# Fitting a minibinder to an Lrp/AsnC family regulator

How do you grip a surface that offers so little to hold? The site on our target, an Lrp/AsnC family transcriptional regulator from Pseudomonadota, was largely a helix studded with alanines and valines, flanked by glutamates. A binder had to cover those small nonpolar groups while making peace with the charges beside them.

Here is the target: MELDRTDHRILKVLQLDGRISNRDLAERVALSPSACLKRVKRLEQTGVICRYLAELDLGRVRNSVTVFAEVTLKRHQVADFVAFEAELAAIPEVIEACQISGRFDFLVTFVCRDIDHYRELSDGLLDSGSGVSTIASNIRMKVSKAFAGYPLA

And here is the starting design, a 72-residue minibinder: MKIEPRIEGNTLIAEISELKSDREWYRGAREAAKVFAPILAALYDAGYERSRAAADPEDGRLEIEVRPRRRQ

Modelled complex:
């Protein structure tokens, strides 16, 4: 399956405005409403568009702290990575995580009520026999640039 | 505490019930992860990857969904 320039234009708009009407989207990308709808449906059906989400200003909802945890495991077999990933899946405060090709193994993003809450969770990972060797914690102080979509043509 | 793992389609599900505290969730969920880890490792070897995970301590539920890996 291959995406063309018009598909990229549709995605560029939709990634920032998922509630745009098909009529307005079609106008922005210079398509008829029927052609636009057909393309959007295909992008959804093929999984290029996997889901629509609302972006929250969490500070207006609750007190929170965001921590970027640099996690190093004791062992580095595939099974050790998979086991750690399964443990992360069980922690709702972990909102994302990825394996890193660098000085540590995982970069894990926590969103917690406060620092004490974060410390409880991170200490739990260290204490659990989970295979975690070290955790270096980096408290997010300021968002200098928020996600504003992927650079698409 | 009671842990009931199962598989539905592409999703590994653990129901964790009879919790006495919120702290018991993390202990029960870690036990479920130990059960899931070898299964997830076998799925990884078979060309699958984790696509979604949801933990709901209030409903006592952990879900891990897998999907075929995209080849690059």
């Amino acid at each position: 399956m291959e995406l063309d320039r018009t598909d990229h234009r549709i995605l560029k708009v939709l990634q920032l405005d998922g509630r745009i009407s098909n009529r307005d989207l079609a106008e922005r990308v210079a398509l008829s409403p029927s052609a636009c709808l057909k393309r959007v449906k295909r992008l959804e059906q093929t999984g290029v568009i996997c889901r629509y989400l609302a972006e929250l200003d969490l500070g207006r909802v609750r007190n929170s702290v965001t921590v970027f945890a640099e996690v190093t495991l004791k062992r580095h077999q595939v099974a050790d990575f998979v086991a750690f990933e399964a443990e992360l899946a069980a922690i709702p405060e972990v909102i994302e995580a990825c394996q890193i090709s660098g000085r540590f193994d995982f970069l894990v993003t926590f969103v917690c009520r406060d620092i004490d809450h974060y410390r409880e969770l991170s200490d739990g990972l260290l204490d659990s026999g989970s295979g975690v060797s070290t955790i270096a914690s980096n408290i997010r102080m300021k968002v200098s640039k928020a996600f504003a979509g992927y650079p698409l043509a | 505490m009671k842990i009931e793992p199962r598989i539905e389609g592409n999703t590994l599900i653990a129901e964790i019930s009879e919790l006495k505290s919120d702290r018991e969730w993390y202990r029960g969920a870690r036990e479920a992860a130990k059960v899931f880890a070898p299964i997830l490792a076998a799925l990884y070897d078979a060309g699958y990857e984790r696509s979604r995970a949801a933990a709901d301590p209030e409903d006592g539920r952990l879900e891990i969904e897998v999907r075929p890996r995209r080849r690059q």

The binder laid its first helix and two strands against the target helix running from Val78 to Ala90, and reached on to the loop carrying Pro92 and Glu93. A script chose the mutations, and each round was built on and compared with the current lead, the best design up to that point. All structures and outcomes came from computation, and none from experiment.

## The strand beside Glu85 and Ala89

We began with isoleucine in place of Arg50, in the binder's third strand. Checked in silico, it looked like a large upgrade. The arginine had hydrogen-bonded to the backbone of target Glu85, whereas isoleucine only grazed that residue, and binder Arg30 lost its packing against target Glu87. Those contacts did not explain the gain, though isoleucine generally suits a strand. This became the current lead.

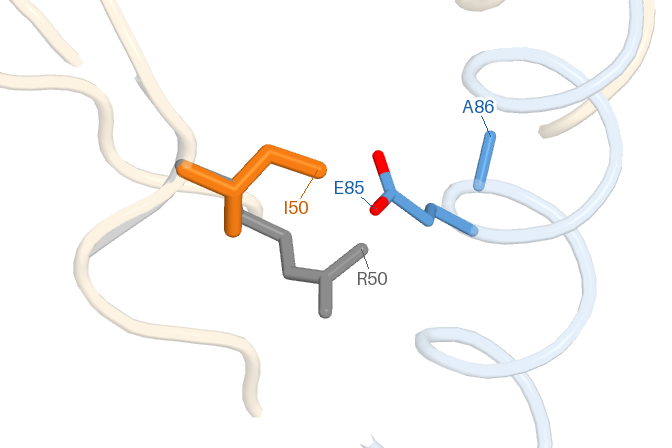
Isoleucine in place of Arg50 near target Glu85 and Ala86, with the old side chain gray, the new one orange and target residues blue. In every panel, a dashed line is a polar contact in that particular model; the text goes by what most predictions agree on, which may be fewer bonds.

Bearing methionine in place of Ala54 and tryptophan in place of Ala55, the binder was predicted to bind far less strongly. Ala54 had only brushed target Ala89, while Ala55 had nestled against Ala90 and Pro92. The variant found no reliable docking position. Crowding was plausible, but neither mutation could be singled out.

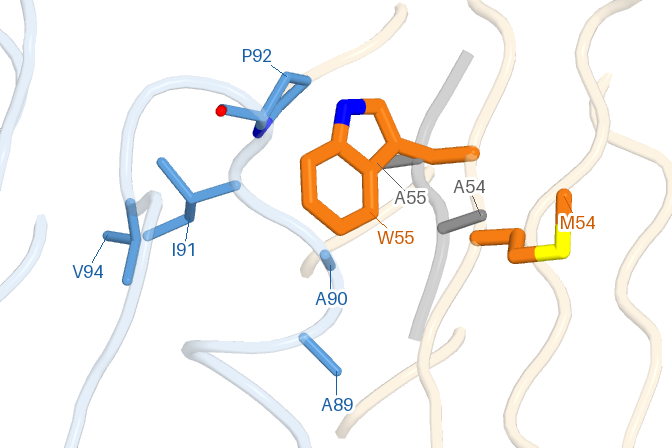
Methionine in place of Ala54 and tryptophan in place of Ala55, with target Ala89, Ala90 and Pro92.

## The helix face along Ala86 and Ala90

With phenylalanine in place of both Trp25 and Leu40, recognition of the target was expected to deteriorate sharply. Binder Trp25 had donated a hydrogen bond to the backbone of target Ala90, and Leu40 had rested on Ala86. Phenylalanine cannot make that bond and is broader than leucine. Either change might explain why no convincing complex emerged.

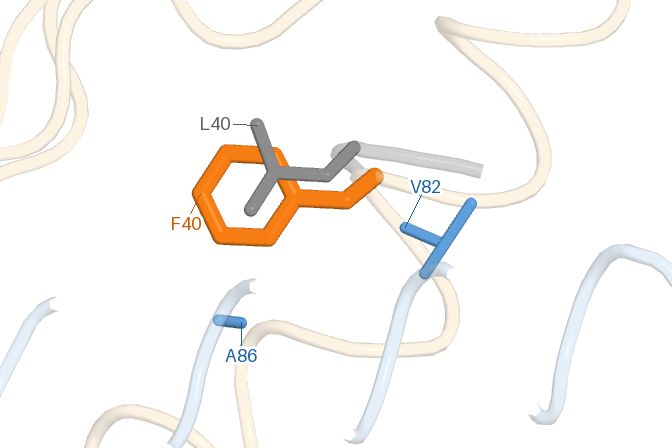
Phenylalanine in place of Leu40, with target Val82 and Ala86.

Next came lysine in place of Tyr26, which looked like a downgrade in silico. The tyrosine had hydrogen-bonded to target Glu93 and lain against both it and Leu121. Lysine hardly reached Leu121, and binder Ala29 came away from target Ala90. Apparently a positive charge near a glutamate was not enough by itself.

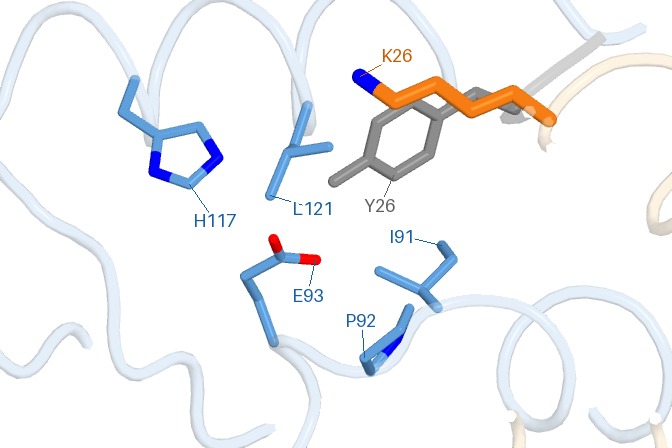
Lysine in place of Tyr26, with target Glu93 and Leu121.

Carrying aspartate in place of Trp25 and tyrosine in place of Ala33, the binder was modelled as binding far more weakly. It could not be placed with confidence. Aspartate could not supply tryptophan's hydrogen bond to target Ala90, and tyrosine put a ring where a methyl group had met Ala86. Both were reasonable suspects.

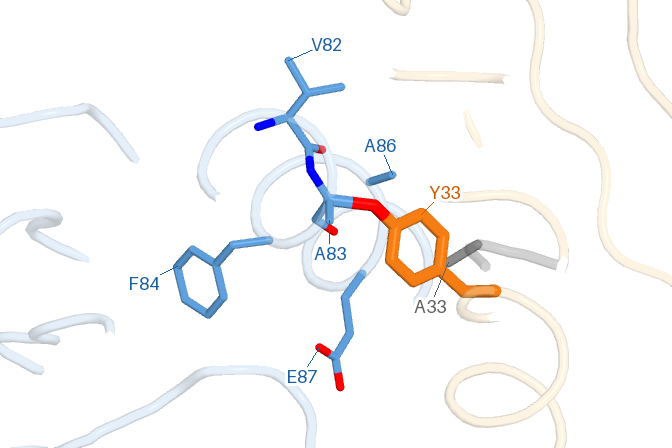
Tyrosine in place of Ala33, with target Ala83, Ala86 and Glu87.

Given lysine in place of Arg30 and arginine in place of Leu40, predicted recognition fell steeply. In the current lead, Arg30 formed a salt bridge with target Glu87, hydrogen-bonded to the Gly124 backbone and leaned on Ser128. Lysine might not have sustained that network, while arginine at 40 brought charge to the nonpolar contact with Ala86. No dependable arrangement remained to tell us which mattered.

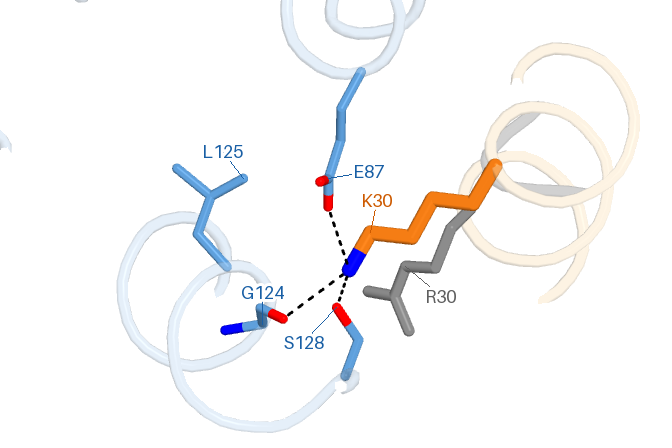
Lysine in place of Arg30, with target Glu87, Gly124 and Ser128.

Lysine in place of Ala33, checked alone in silico, looked like a major downgrade. Binder Ala33 had sat directly on target Ala86, and without it the docking became uncertain. Two facing alanines let helices approach closely. Together with the tyrosine variant, this suggested there was little room for anything larger.

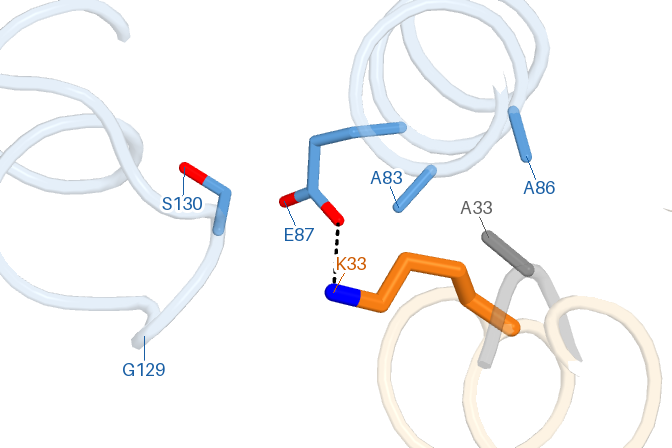
Lysine in place of Ala33, with target Ala83, Ala86 and Glu87.

With valine in place of Leu40 and lysine in place of Ala55, the binder was predicted to hold the target far less strongly. Again there was no trustworthy complex. Valine might have fallen short of target Ala86, and lysine might have crowded Ala90 and Pro92, but the effects could not be separated. The current lead still carried only Ile50 as a change.

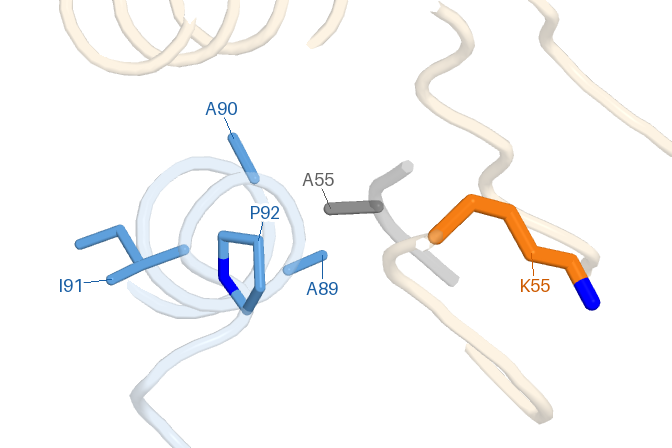
Lysine in place of Ala55, with target Ala89, Ala90 and Pro92.

## The ends of the patch and the fourth strand

When tryptophan went in place of Pro57, in a binder loop, computed recognition deteriorated. The proline had packed against target Pro92, ring to ring, whereas tryptophan kept no consistent contact. The larger side chain bought no extra grip, and the loop may also have missed proline's rigidity.

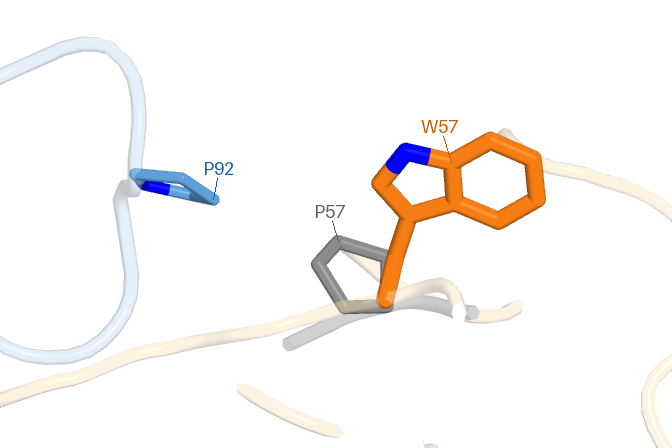
Tryptophan in place of Pro57, with target Pro92.

Methionine in place of Ala37 and leucine in place of Ala41 together looked like a downgrade in silico. Yet both helix positions touched more of the target. Methionine added Ala79 and Val82 to the existing Ala83 contact, and leucine added Val78 to Ala79 and Val82. Elsewhere, binder Tyr26 gained target Ile91, while binder Ile64 lost Ala86. Perhaps the combined bulk shifted the fit.

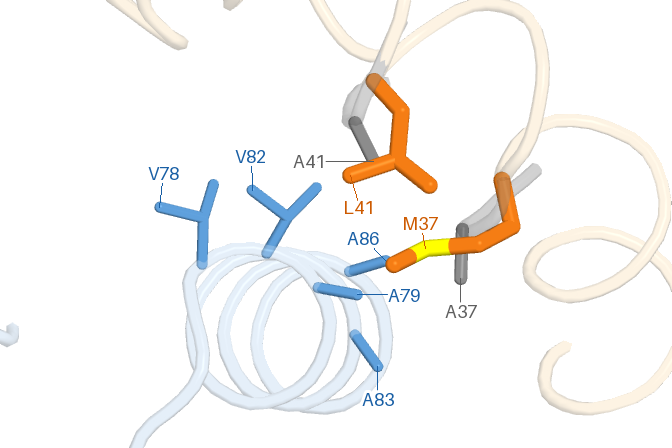
Methionine in place of Ala37 and leucine in place of Ala41, with target Val78, Ala79, Val82 and Ala83.

Bearing glutamine in place of Ile64, in its fourth strand, the binder was predicted to bind far less strongly. Both side chains lay against target Ala86 and Ala89, so the partners were unchanged. The likely cost was chemical, because a polar amide finds no hydrogen bonds among methyl groups.

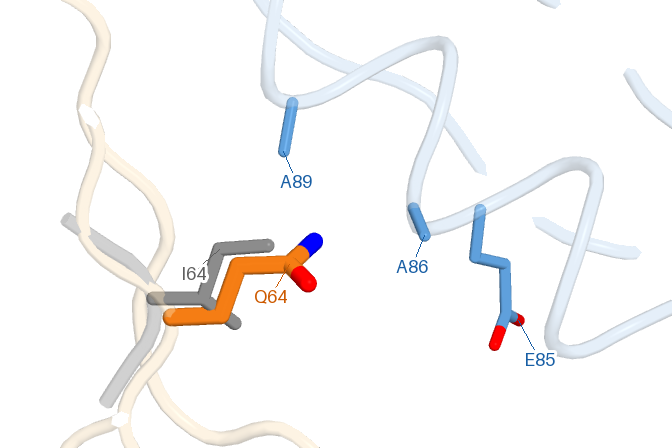
Glutamine in place of Ile64, with target Ala86 and Ala89.

## From Glu93 back along the target helix

With arginine in place of Tyr26, recognition was expected to improve. The hydrogen bond to target Glu93 became a salt bridge, and packing on Leu121 survived. Arginine's reach and flat, charged tip may have served both partners where lysine had not. The gain came despite losing binder Trp25's hydrogen bond and Ala29's packing, both with target Ala90, and Arg30's salt bridge to Glu87. This became the current lead, with Ile50 and Arg26.

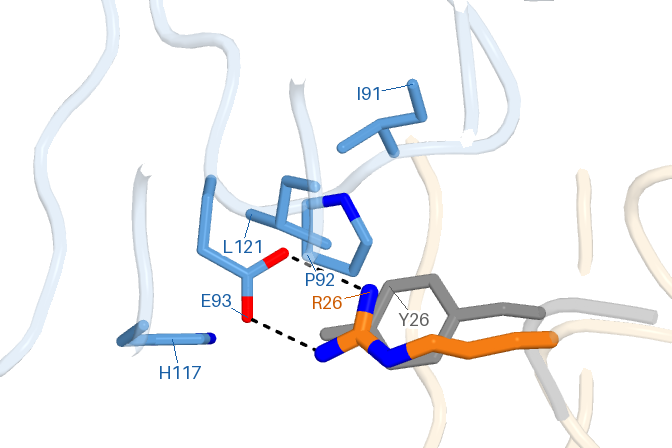
Arginine in place of Tyr26, with target Glu93 and Leu121.

Threonine in place of Ile64 looked like a step down in silico. Where isoleucine had covered target Ala86 and Ala89, threonine merely skimmed Ala89, and new packing of binder Ile50 on target Glu85 did not compensate. Taken with glutamine, this suggested that the position needed both reach and nonpolar character.

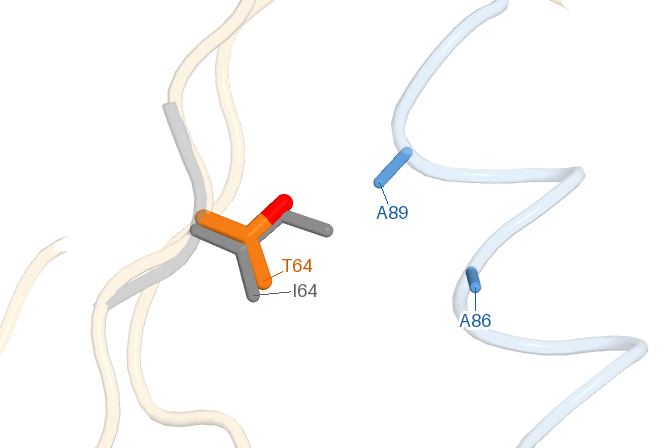
Threonine in place of Ile64, with target Ala86 and Ala89.

Carrying isoleucine in place of Ala29, the binder was modelled as binding far more weakly. This helix alanine had only lightly touched target Ala90, yet the variant had no credible docked position. A light contact need not mean spare room, and a branched side chain may simply not have fitted.

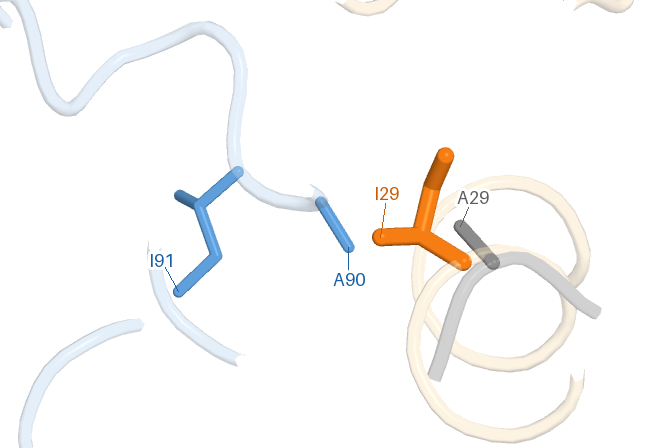
Isoleucine in place of Ala29, with the variant laid onto the earlier design's pose beside target Ala90 and Ile91.

Given alanine in place of Leu19 and leucine in place of Ala41, predicted recognition improved. Binder position 19, in a loop, made no lasting target contact either way. Leu41 spread across target Val78, Ala79 and Val82, where alanine in this lead had met only Ala79, although binder Ile64 lost Ala86. The wider packing was a tempting explanation, but Leu41 was never tried alone and had fared worse alongside Met37. Both mutations joined the current lead.

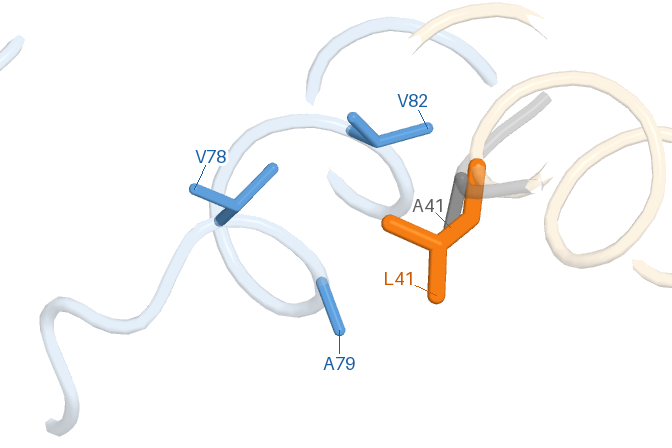
Leucine in place of Ala41, with target Val78, Ala79 and Val82.

Phenylalanine in place of Leu41 with glutamine in place of Ala55 looked like a large downgrade in silico. Phenylalanine kept leucine's partners. Glutamine retained target Ala90 and Pro92, and added packing and a backbone hydrogen bond with Ala89. Binder Trp25 gained target Pro92, but binder Pro57 lost it and binder Leu62 lost Ala89. The larger residues may have displaced their neighbours, though neither could be blamed individually.

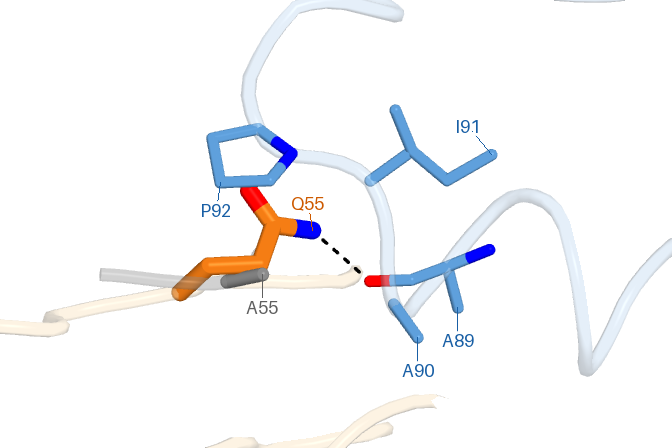
Glutamine in place of Ala55, with target Ala89, Ala90 and Pro92.

Bearing lysine in place of Arg26 and glutamine in place of Ala53, the binder was predicted to bind far less strongly. Lysine kept the salt bridge to target Glu93 and added packing on Pro92, while glutamine, in the third strand, still lay on Ala89. The contacts offered no clear explanation. Lysine had fared poorly here before, but an amide against a methyl group could also have been costly.

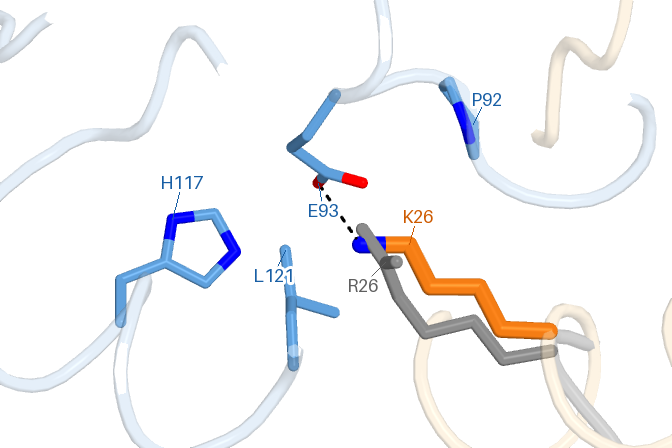
Lysine in place of Arg26, with target Pro92, Glu93 and Leu121.

## What this surface asked for

The best design carried Ala19, Arg26, Leu41 and Ile50. It was predicted to bind far better than the start, with a confidently modelled interface.

Its sequence was: MKIEPRIEGNTLIAEISEAKSDREWRRGAREAAKVFAPILLALYDAGYEISRAAADPEDGRLEIEVRPRRRQ

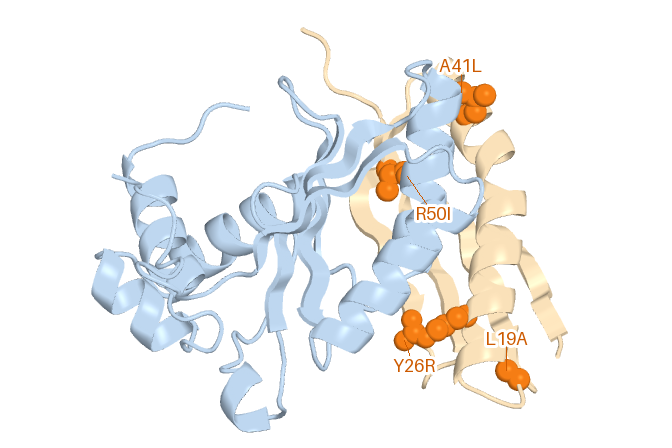
The whole final complex, with the target pale blue, the binder pale orange and the side chains that differ from the start as orange spheres.

So what did the predictions favor? Above all, they favored a close, nonpolar fit. Small binder residues met the target's alanines: Ala33 on Ala86, Ala37 on Ala83, Ala53 on Ala89, and Ala55 on Ala90 and Pro92. Every variant that enlarged one of these, or Ala29, fared worse, although only positions 29 and 33 were tested alone.

Larger hydrophobic binder residues surrounded them. Leu40 lay on target Ala86, Leu41 across Val78, Ala79 and Val82, Tyr44 on Val78, Leu62 on Ala89 and Ala90, and Ile64 on Ala89. At the edges, the predictions preferred isoleucine at 50, proline at 57 against target Pro92, and arginine at 26 paired with target Glu93.

They argued against bulk or charge where the helices met most closely, polar residues at 64 and lysine at 26. Extra contacts alone were no guarantee of stronger predicted binding.